# Side-chain changes in a nanobody against a nuclear transport factor 2 family protein

Target, a nuclear transport factor 2 family protein: MSADRSTVEAVVQGYFDALYEGDADKLGAVFHPTADLRWVENGELKILTVPDWLAWVRKRPSAKGEGKPREDFIVTIDRSDDKTAFIKVRCQLPPRYFTDYLVAMKLNDGWQIVSKSYRYDLRD

Starting nanobody (VHH): QVQLVESGGGLVQAGGSLRLSCAASGYTLSGYSMGWFRQAPGKEREGVAAMSRDSKYALYADSVKGRFTISRDKGKNTVYLQMDSLKPEDTATYYCAAFRGSFTALGADHWGQGTQVTVSS

Predicted complex (target, then binder):
Amino acid sequence: MSADRSTVEAVVQGYFDALYEGDADKLGAVFHPTADLRWVENGELKILTVPDWLAWVRKRPSAKGEGKPREDFIVTIDRSDDKTAFIKVRCQLPPRYFTDYLVAMKLNDGWQIVSKSYRYDLRD
Amino acid sequence: QVQLVESGGGLVQAGGSLRLSCAASGYTLSGYSMGWFRQAPGKEREGVAAMSRDSKYALYADSVKGRFTISRDKGKNTVYLQMDSLKPEDTATYYCAAFRGSFTALGADHWGQGTQVTVSS
């Protein structure tokens, strides 16, 4: 079953659902395969490719499987044109609560996330 | 069935304040996260503020952060949106929503009917 990629909002919802479910195939459906994840750890930039990220996701229990609540929220959508958007979101894999900065682009077959940079807080 | 009823909308001058209320009937809100959305004519419905089920966390769109405050009355089935320093661009129909999932328009389980907020310059 293909993801709904007709709108930025649908792609972001697909991302939230896939992350909560720990579903690597669903995550791969909304990310461009050349995208990567970037964050800062101990003062250094860390980079994780989408394929490596999906492999990691397949090995881990999901927030859904552990019965965790959801607090995903779209903080900002900034559309520069009908093909390019920046999206700031909140989502979580407890005890980590993320702020994600996403860039999405509309290709011939719909919107995809092409970049994710993020930070998180730890909570109990 | 859960029914959500918004109140408190109206006409207000720029720089003014309004307080919206959302009351649930038929069920308690204790099992839900609650939030506010808005929709201006010709625009997509957008999230404004959300509060977690346990009321420990509130989330705000950047466009309203520092001006709007979501709160919840633990003794009542009511959630509020205090709107201060209102701007003409805040003019919209405001909707209350209840969530067991994502705090997004696509993730909402129940919607209110909406209340109009108009901010004059």

The target site comprised helical residues (Glu9, Ala10, Gln13, Phe16), a loop (Arg70, Glu71, Asp72) and strand residues (including Phe73, Val75, Thr76, Lys88 and Arg90), with Arg123 nearby. The binder met it through CDR2, CDR3 and framework residue Asp62. Numbering is sequential along each chain, not an antibody scheme.

All structures were modeled, so every binding effect is a prediction, not a measurement. Each variant was built on and compared with the reference, the best design up to that point, initially the starting nanobody.

## 1. S52H and S102Q

The binder's Ser52 (CDR2) grazed target Glu71, while Ser102 (CDR3) hydrogen-bonded to target Gln13, Arg70 and Asp72. Modeling suggested that S52H with S102Q greatly loosened binding. No reliable pose emerged. Glutamine can form hydrogen bonds but may be too long to reproduce serine's, though the histidine could also have been responsible.

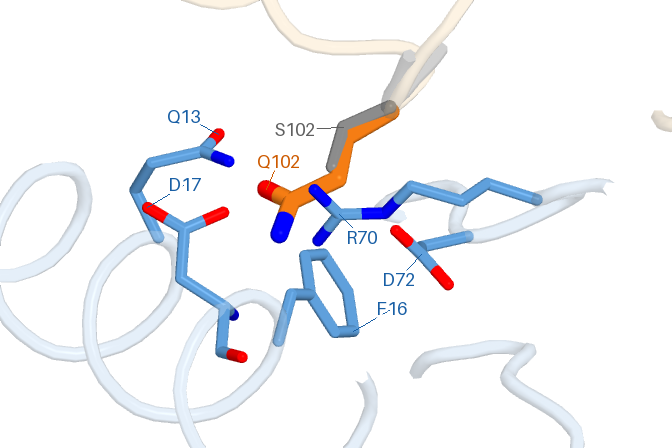
S102Q overlaid on the reference pose near Gln13, Arg70 and Asp72, with the old side chain gray, the new one orange and target residues blue. Each close-up shows one of several predicted models, with close polar atoms joined by dashes; the text counts only contacts that most of the models share.

## 2. S52Y, S102V and G107A

The same binder serines were changed, along with Gly107 (CDR3), which brushed target Gln13. Taken as a whole, the variant was predicted to bind far less tightly, and its placement was uncertain. Valine lacks the hydroxyl of Ser102, a plausible cause that could not be separated from the other changes.

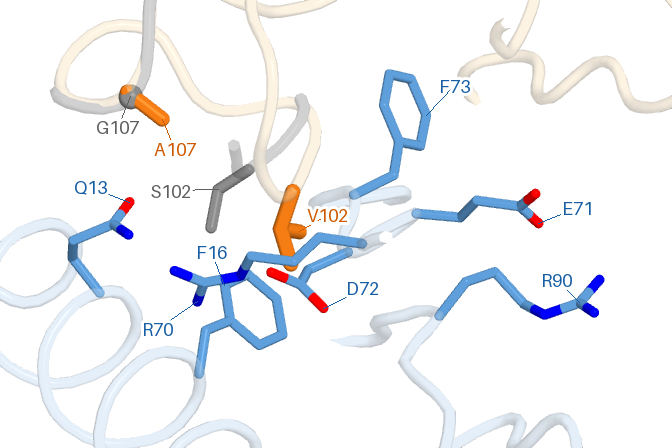
S102V and G107A overlaid on the reference pose near target Gln13, Arg70 and Asp72.

## 3. F103N and L106Y

In CDR3, Phe103 lay against target Glu71 and Phe73 and made a backbone hydrogen bond with Asp72; Leu106 rested on target Gln13. The variant's predicted binding fell short of the reference's.

Asn103 hydrogen-bonded to Glu71 but kept none of phenylalanine's interactions, while Tyr106 spread over Glu9, Ala10 and Gln13. The salt bridge from binder Asp62 to target Lys88 also disappeared, as did some packing by binder Tyr57 and Ser102. Wider helix coverage apparently did not offset these losses.

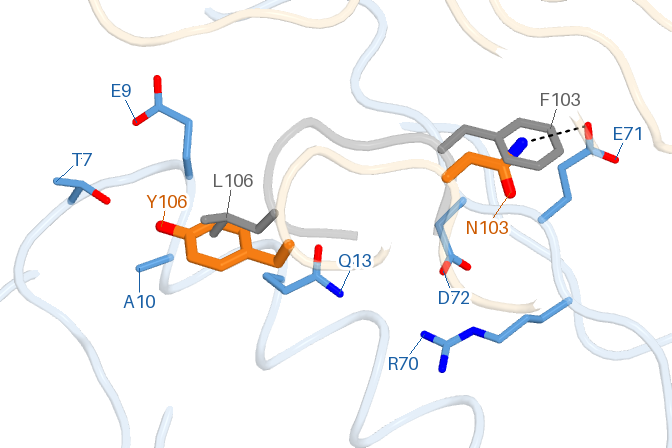
F103N and L106Y with target Glu9, Ala10, Gln13, Glu71 and Asp72.

## 4. L59S and G107I

The binder's Leu59 (CDR2) sat against target Phe73 and Arg90, and Gly107 lay at the edge of Gln13. For this binder, L59S with G107I was predicted to hinder binding severely. The complex could not be modeled with confidence. Serine may have left Phe73 poorly covered, or isoleucine may have crowded the helix.

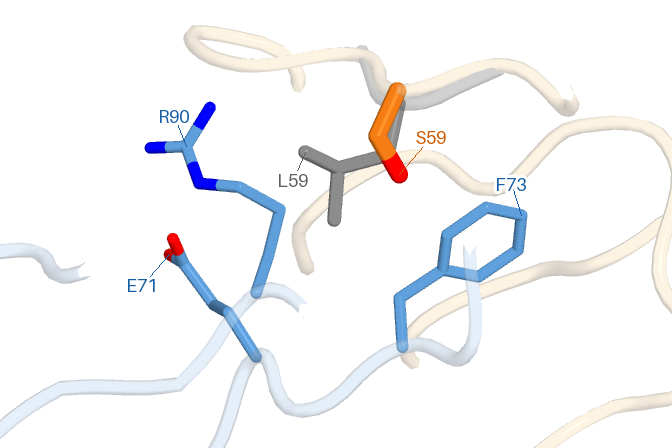
L59S overlaid on the reference pose beside target Glu71, Phe73 and Arg90.

## 5. Y57R and G107A

The binder's Tyr57 (CDR2) leaned on target Glu71 and Arg123, while Gly107 only skimmed Gln13. With the reference as the baseline, Y57R with G107A raised predicted affinity, and both were carried forward.

Arg57 kept the packing against Glu71 and added a salt bridge to it, despite placing positive charge near Arg123. Ala107 still made little contact with Gln13. The salt bridge was the likelier source of the gain, although neither change was tested alone.

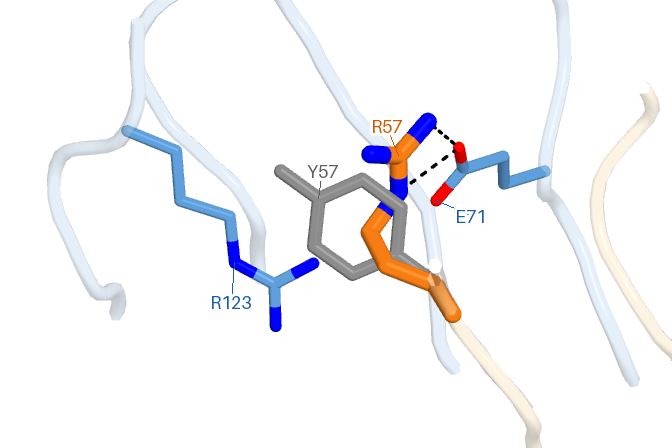
Y57R with target Glu71 and Arg123.

## 6. F103K and A107T

The binder's Phe103 covered target Glu71 and Phe73, and Ala107 lightly touched Gln13. The modeled complex suggested that F103K with A107T loosened binding substantially.

Lys103 formed a salt bridge with Glu71 and kept the backbone bond to Asp72, and binder Thr107 and Thr104 both settled against Gln13. The ring's packing was gone, however, suggesting that an ion pair was a poor substitute for an aromatic surface here.

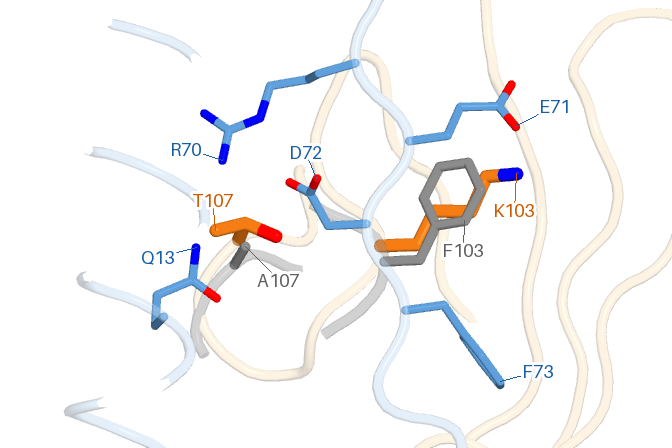
F103K and A107T with target Gln13, Glu71, Asp72 and Phe73.

## 7. R57N and S102R

The binder's Arg57 was paired with target Glu71, and Ser102 linked Gln13 to Arg70 and Asp72. Considered together, these changes were expected to leave binding far weaker. No dependable pose was found. Asparagine cannot form the salt bridge, and arginine was probably too large for the serine's position beside target Arg70.

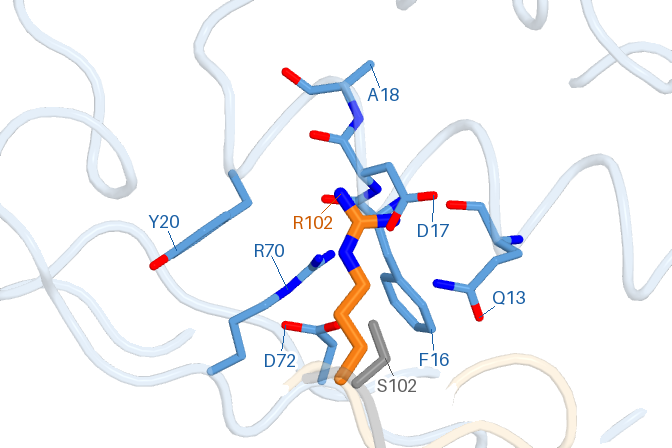
S102R overlaid on the reference pose among target Gln13, Asp17, Arg70 and Asp72.

## 8. L59K and T104P

The binder's Leu59 now contacted target Glu71, Phe73 and Arg90. Thr104 (CDR3) hydrogen-bonded to target Gln13 and nestled against Phe16 and Ile74. The variant greatly underperformed the reference in predicted binding, and its position was unresolved. Lysine would bring like charge toward Arg90, while proline would remove a hydroxyl and constrain the loop.

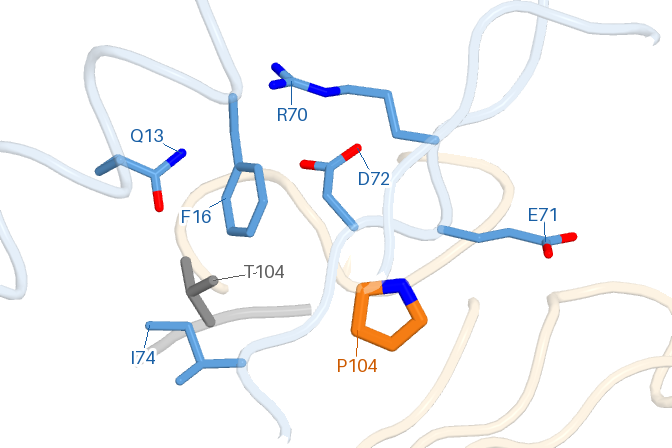
T104P overlaid on the reference pose near target Gln13, Phe16 and Ile74.

## 9. R57E and L59A

Both CDR2 residues touched target Glu71, Arg57 through its salt bridge, and Leu59 also lay on Phe73 and Arg90. For this binder, R57E with L59A was computed to impair binding sharply, without a trustworthy pose. Glutamate would be expected to repel Glu71, and alanine offers little surface to Phe73.

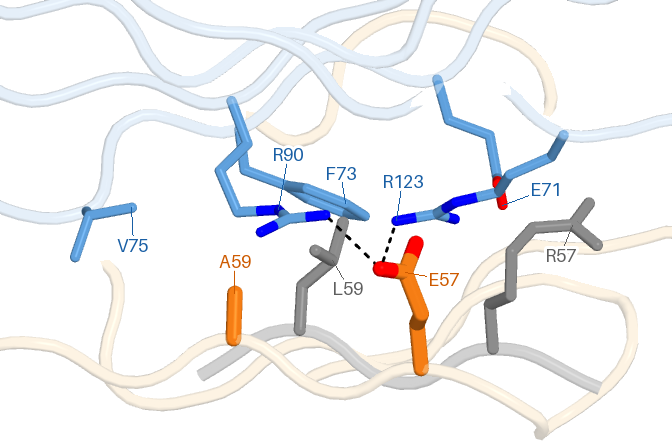
R57E and L59A with target Glu71, Phe73, Arg90 and Arg123.

## 10. S102I, F103S and L106P

The binder's Ser102 and Phe103 engaged the target loop from Arg70 to Asp72, while Leu106 lay along Glu9, Ala10 and Gln13. Against the reference, the changes lowered predicted affinity steeply. The model gave no clear binding mode. Losing a hydroxyl and an aromatic ring while adding a proline probably disrupted CDR3 in several ways.

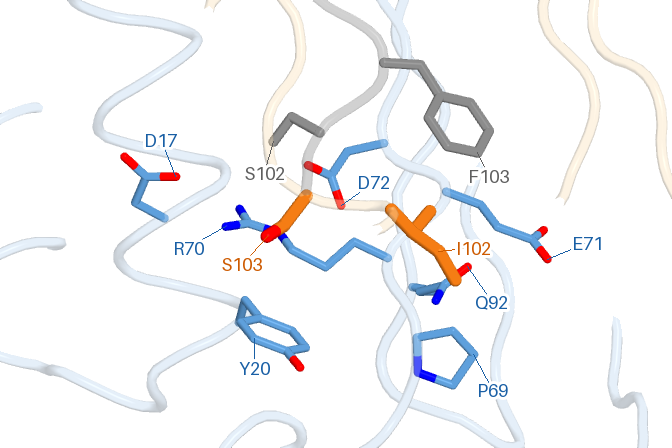
F103S and S102I overlaid on the reference pose near target Arg70, Glu71 and Asp72.

## 11. R57L, S102R and F103L

The binder's Arg57 and Phe103 both contacted target Glu71, and Ser102 bonded to the residues on either side of it and to Gln13. Modeling suggested much looser binding with these changes, and the docking was uncertain. The leucines offered nonpolar surface but neither charge nor a ring, and Arg102 may again have been too bulky.

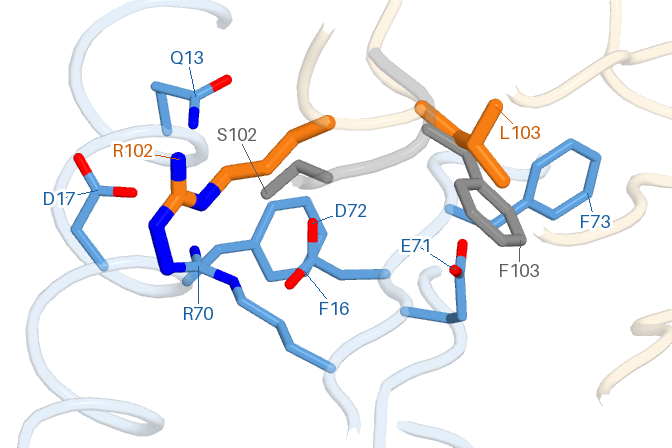
S102R and F103L with target Gln13, Arg70, Glu71, Asp72 and Phe73.

## 12. S52D, F103W and L106I

The binder's Ser52 grazed target Glu71, Phe103 rested on Glu71 and Phe73, and Leu106 lay along the helix. Taken together, the changes were predicted to tighten binding, and this variant became the reference.

Trp103 preserved phenylalanine's packing and backbone bond to Asp72 and added a hydrogen bond to the backbone of Arg70, as an indole NH can. Ile106 kept the contacts with Glu9, Ala10 and Gln13, and binder Thr104 traded packing on Ile74 for Gln13. Asp52 put like charge near Glu71, which would not explain a gain. Tryptophan was the most plausible contributor, though it was not isolated.

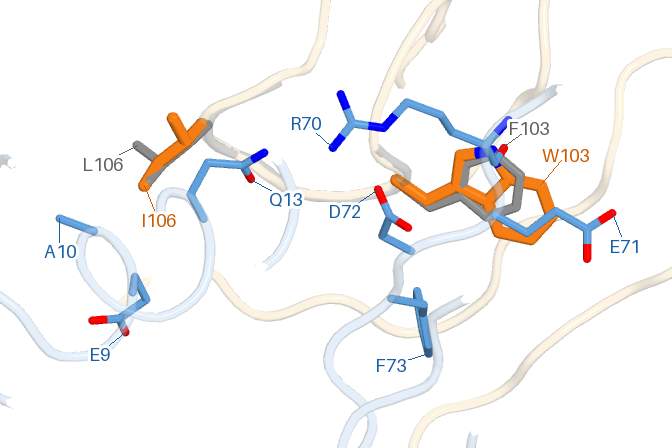
F103W and L106I with target Glu9, Ala10, Gln13, Arg70, Glu71 and Phe73.

## 13. R57N, L59T and S102G

The binder's Arg57 paired with target Glu71, Leu59 covered Phe73 and Arg90, and Ser102 bonded to Gln13, Arg70 and Asp72. The variant's predicted binding trailed the reference's by a wide margin, with no convincing pose. Glycine adds no bulk, so the missing hydroxyl, the lost charge or the shorter residue at 59 were likelier causes than crowding.

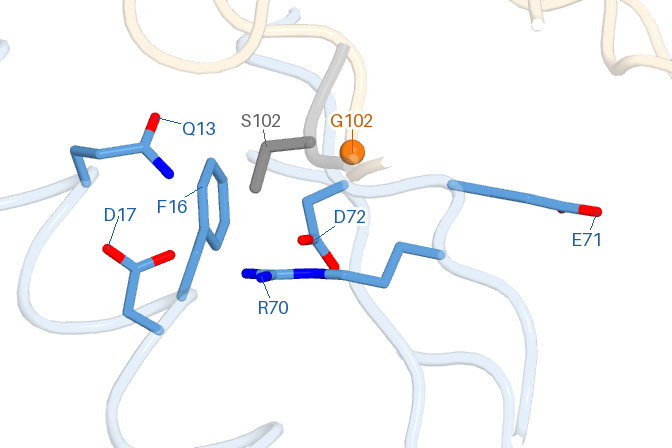
S102G overlaid on the reference pose near target Gln13, Arg70 and Asp72.

## 14. R53K and G101Y

The binder's Arg53 (CDR2) had no persistent target contact, and Gly101 (CDR3) just reached target Arg70. For this binder, R53K with G101Y was predicted to hinder binding greatly.

Lys53 likewise made no lasting contact. Tyr101 lay against Arg70 and binder Thr104 regained Ile74, but Trp103 lost its hydrogen bond to the Arg70 backbone. A side chain at 101 may have disturbed a loop shape that depended on glycine.

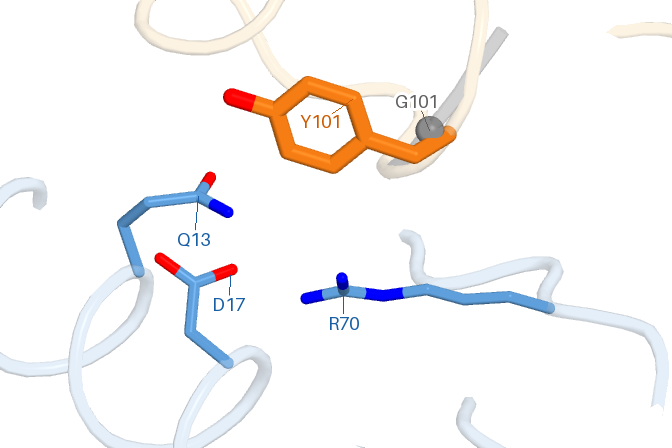
G101Y with target Gln13, Asp17 and Arg70.

## 15. R53K, L59F and G101L

The binder's Arg53 lacked a stable contact, Leu59 rested on target Phe73 and Arg90, and Gly101 brushed Arg70. Relative to the reference, the changes lowered predicted affinity markedly.

Lys53 remained unengaged, Phe59 kept leucine's partners, and Leu101 only skimmed Arg70 and Asp72. Trp103 again lost its bond to Arg70. In the framework, Asp62 lost its backbone bond to target Val75, and Lys65 approached the like-charged target Lys88. The recurring loss at Trp103 pointed toward Gly101, although both variants also shared R53K.

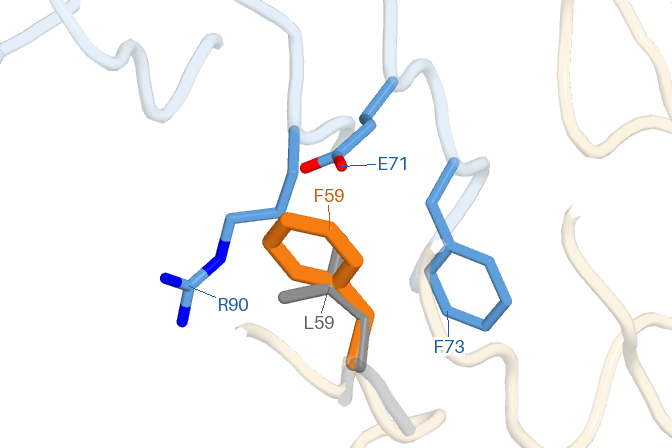
L59F with target Glu71, Phe73 and Arg90.

## 16. L59V, S102D and I106S

The binder's Leu59 contacted target Phe73 and Arg90, Ser102 bonded to Gln13, Arg70 and Asp72, and Ile106 lay on the helix. Modeling suggested that these changes loosened binding drastically, and no pose could be trusted. Aspartate would face the like-charged Asp72, while valine and serine would both shrink nonpolar contacts.

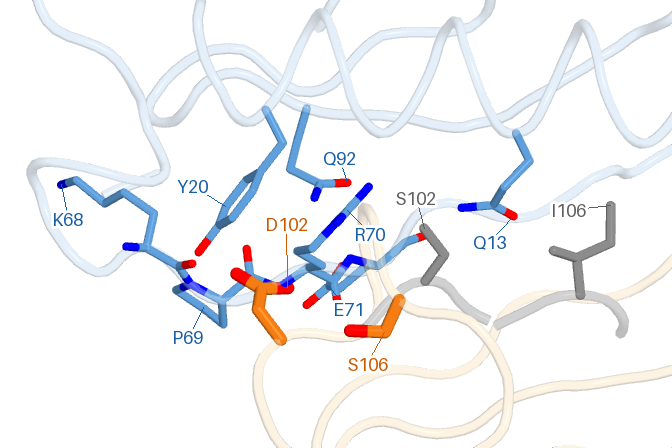
S102D and I106S overlaid on the reference pose near target Gln13, Arg70 and Glu71.

## Final design and what the predictions favored

The best design was variant 12, carrying S52D, Y57R, F103W, L106I and G107A. It had a confidently modeled interface and was predicted to bind far better than the starting nanobody.

Final sequence: QVQLVESGGGLVQAGGSLRLSCAASGYTLSGYSMGWFRQAPGKEREGVAAMDRDSKRALYADSVKGRFTISRDKGKNTVYLQMDSLKPEDTATYYCAAFRGSWTAIAADHWGQGTQVTVSS

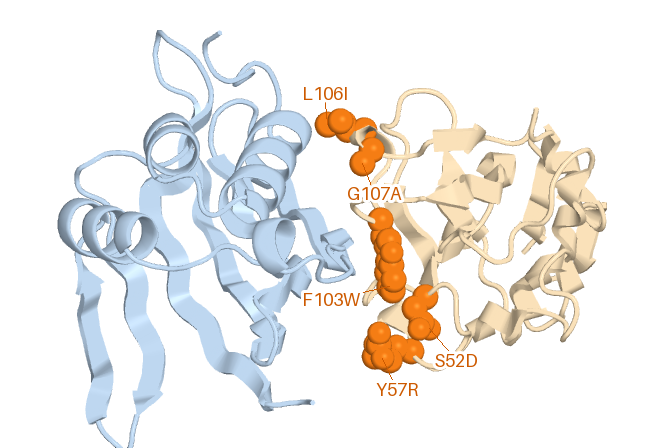
The final complex, with the target pale blue, the binder pale orange and side chains that differ from the start as orange spheres.

The predictions favored a CDR3 fitted closely between the target's helix and loop. Binder position 102 appeared to need serine's small hydroxyl for Gln13, Arg70 and Asp72, since every variant replacing it lost a reliable pose. Position 103 suited an aromatic ring over Glu71 and Phe73, preferably tryptophan, which also bonded to the Arg70 backbone. Thr104 and a branched nonpolar residue at 106 engaged the helix, with small residues at 101 and 107.

Outside CDR3, the predictions favored arginine at 57 opposite target Glu71 and leucine at 59 against Phe73 and Arg90. Framework Asp62, never varied, held target Val75, Thr76 and Lys88.

The models argued against replacing Ser102 or Leu59, removing the ring at 103, neutralizing or reversing the charge of Arg57, and adding bulk at 101 or proline in CDR3. Because every variant combined changes, these preferences remained inferences, and the value of Asp52, Ile106 and Ala107 individually was unresolved.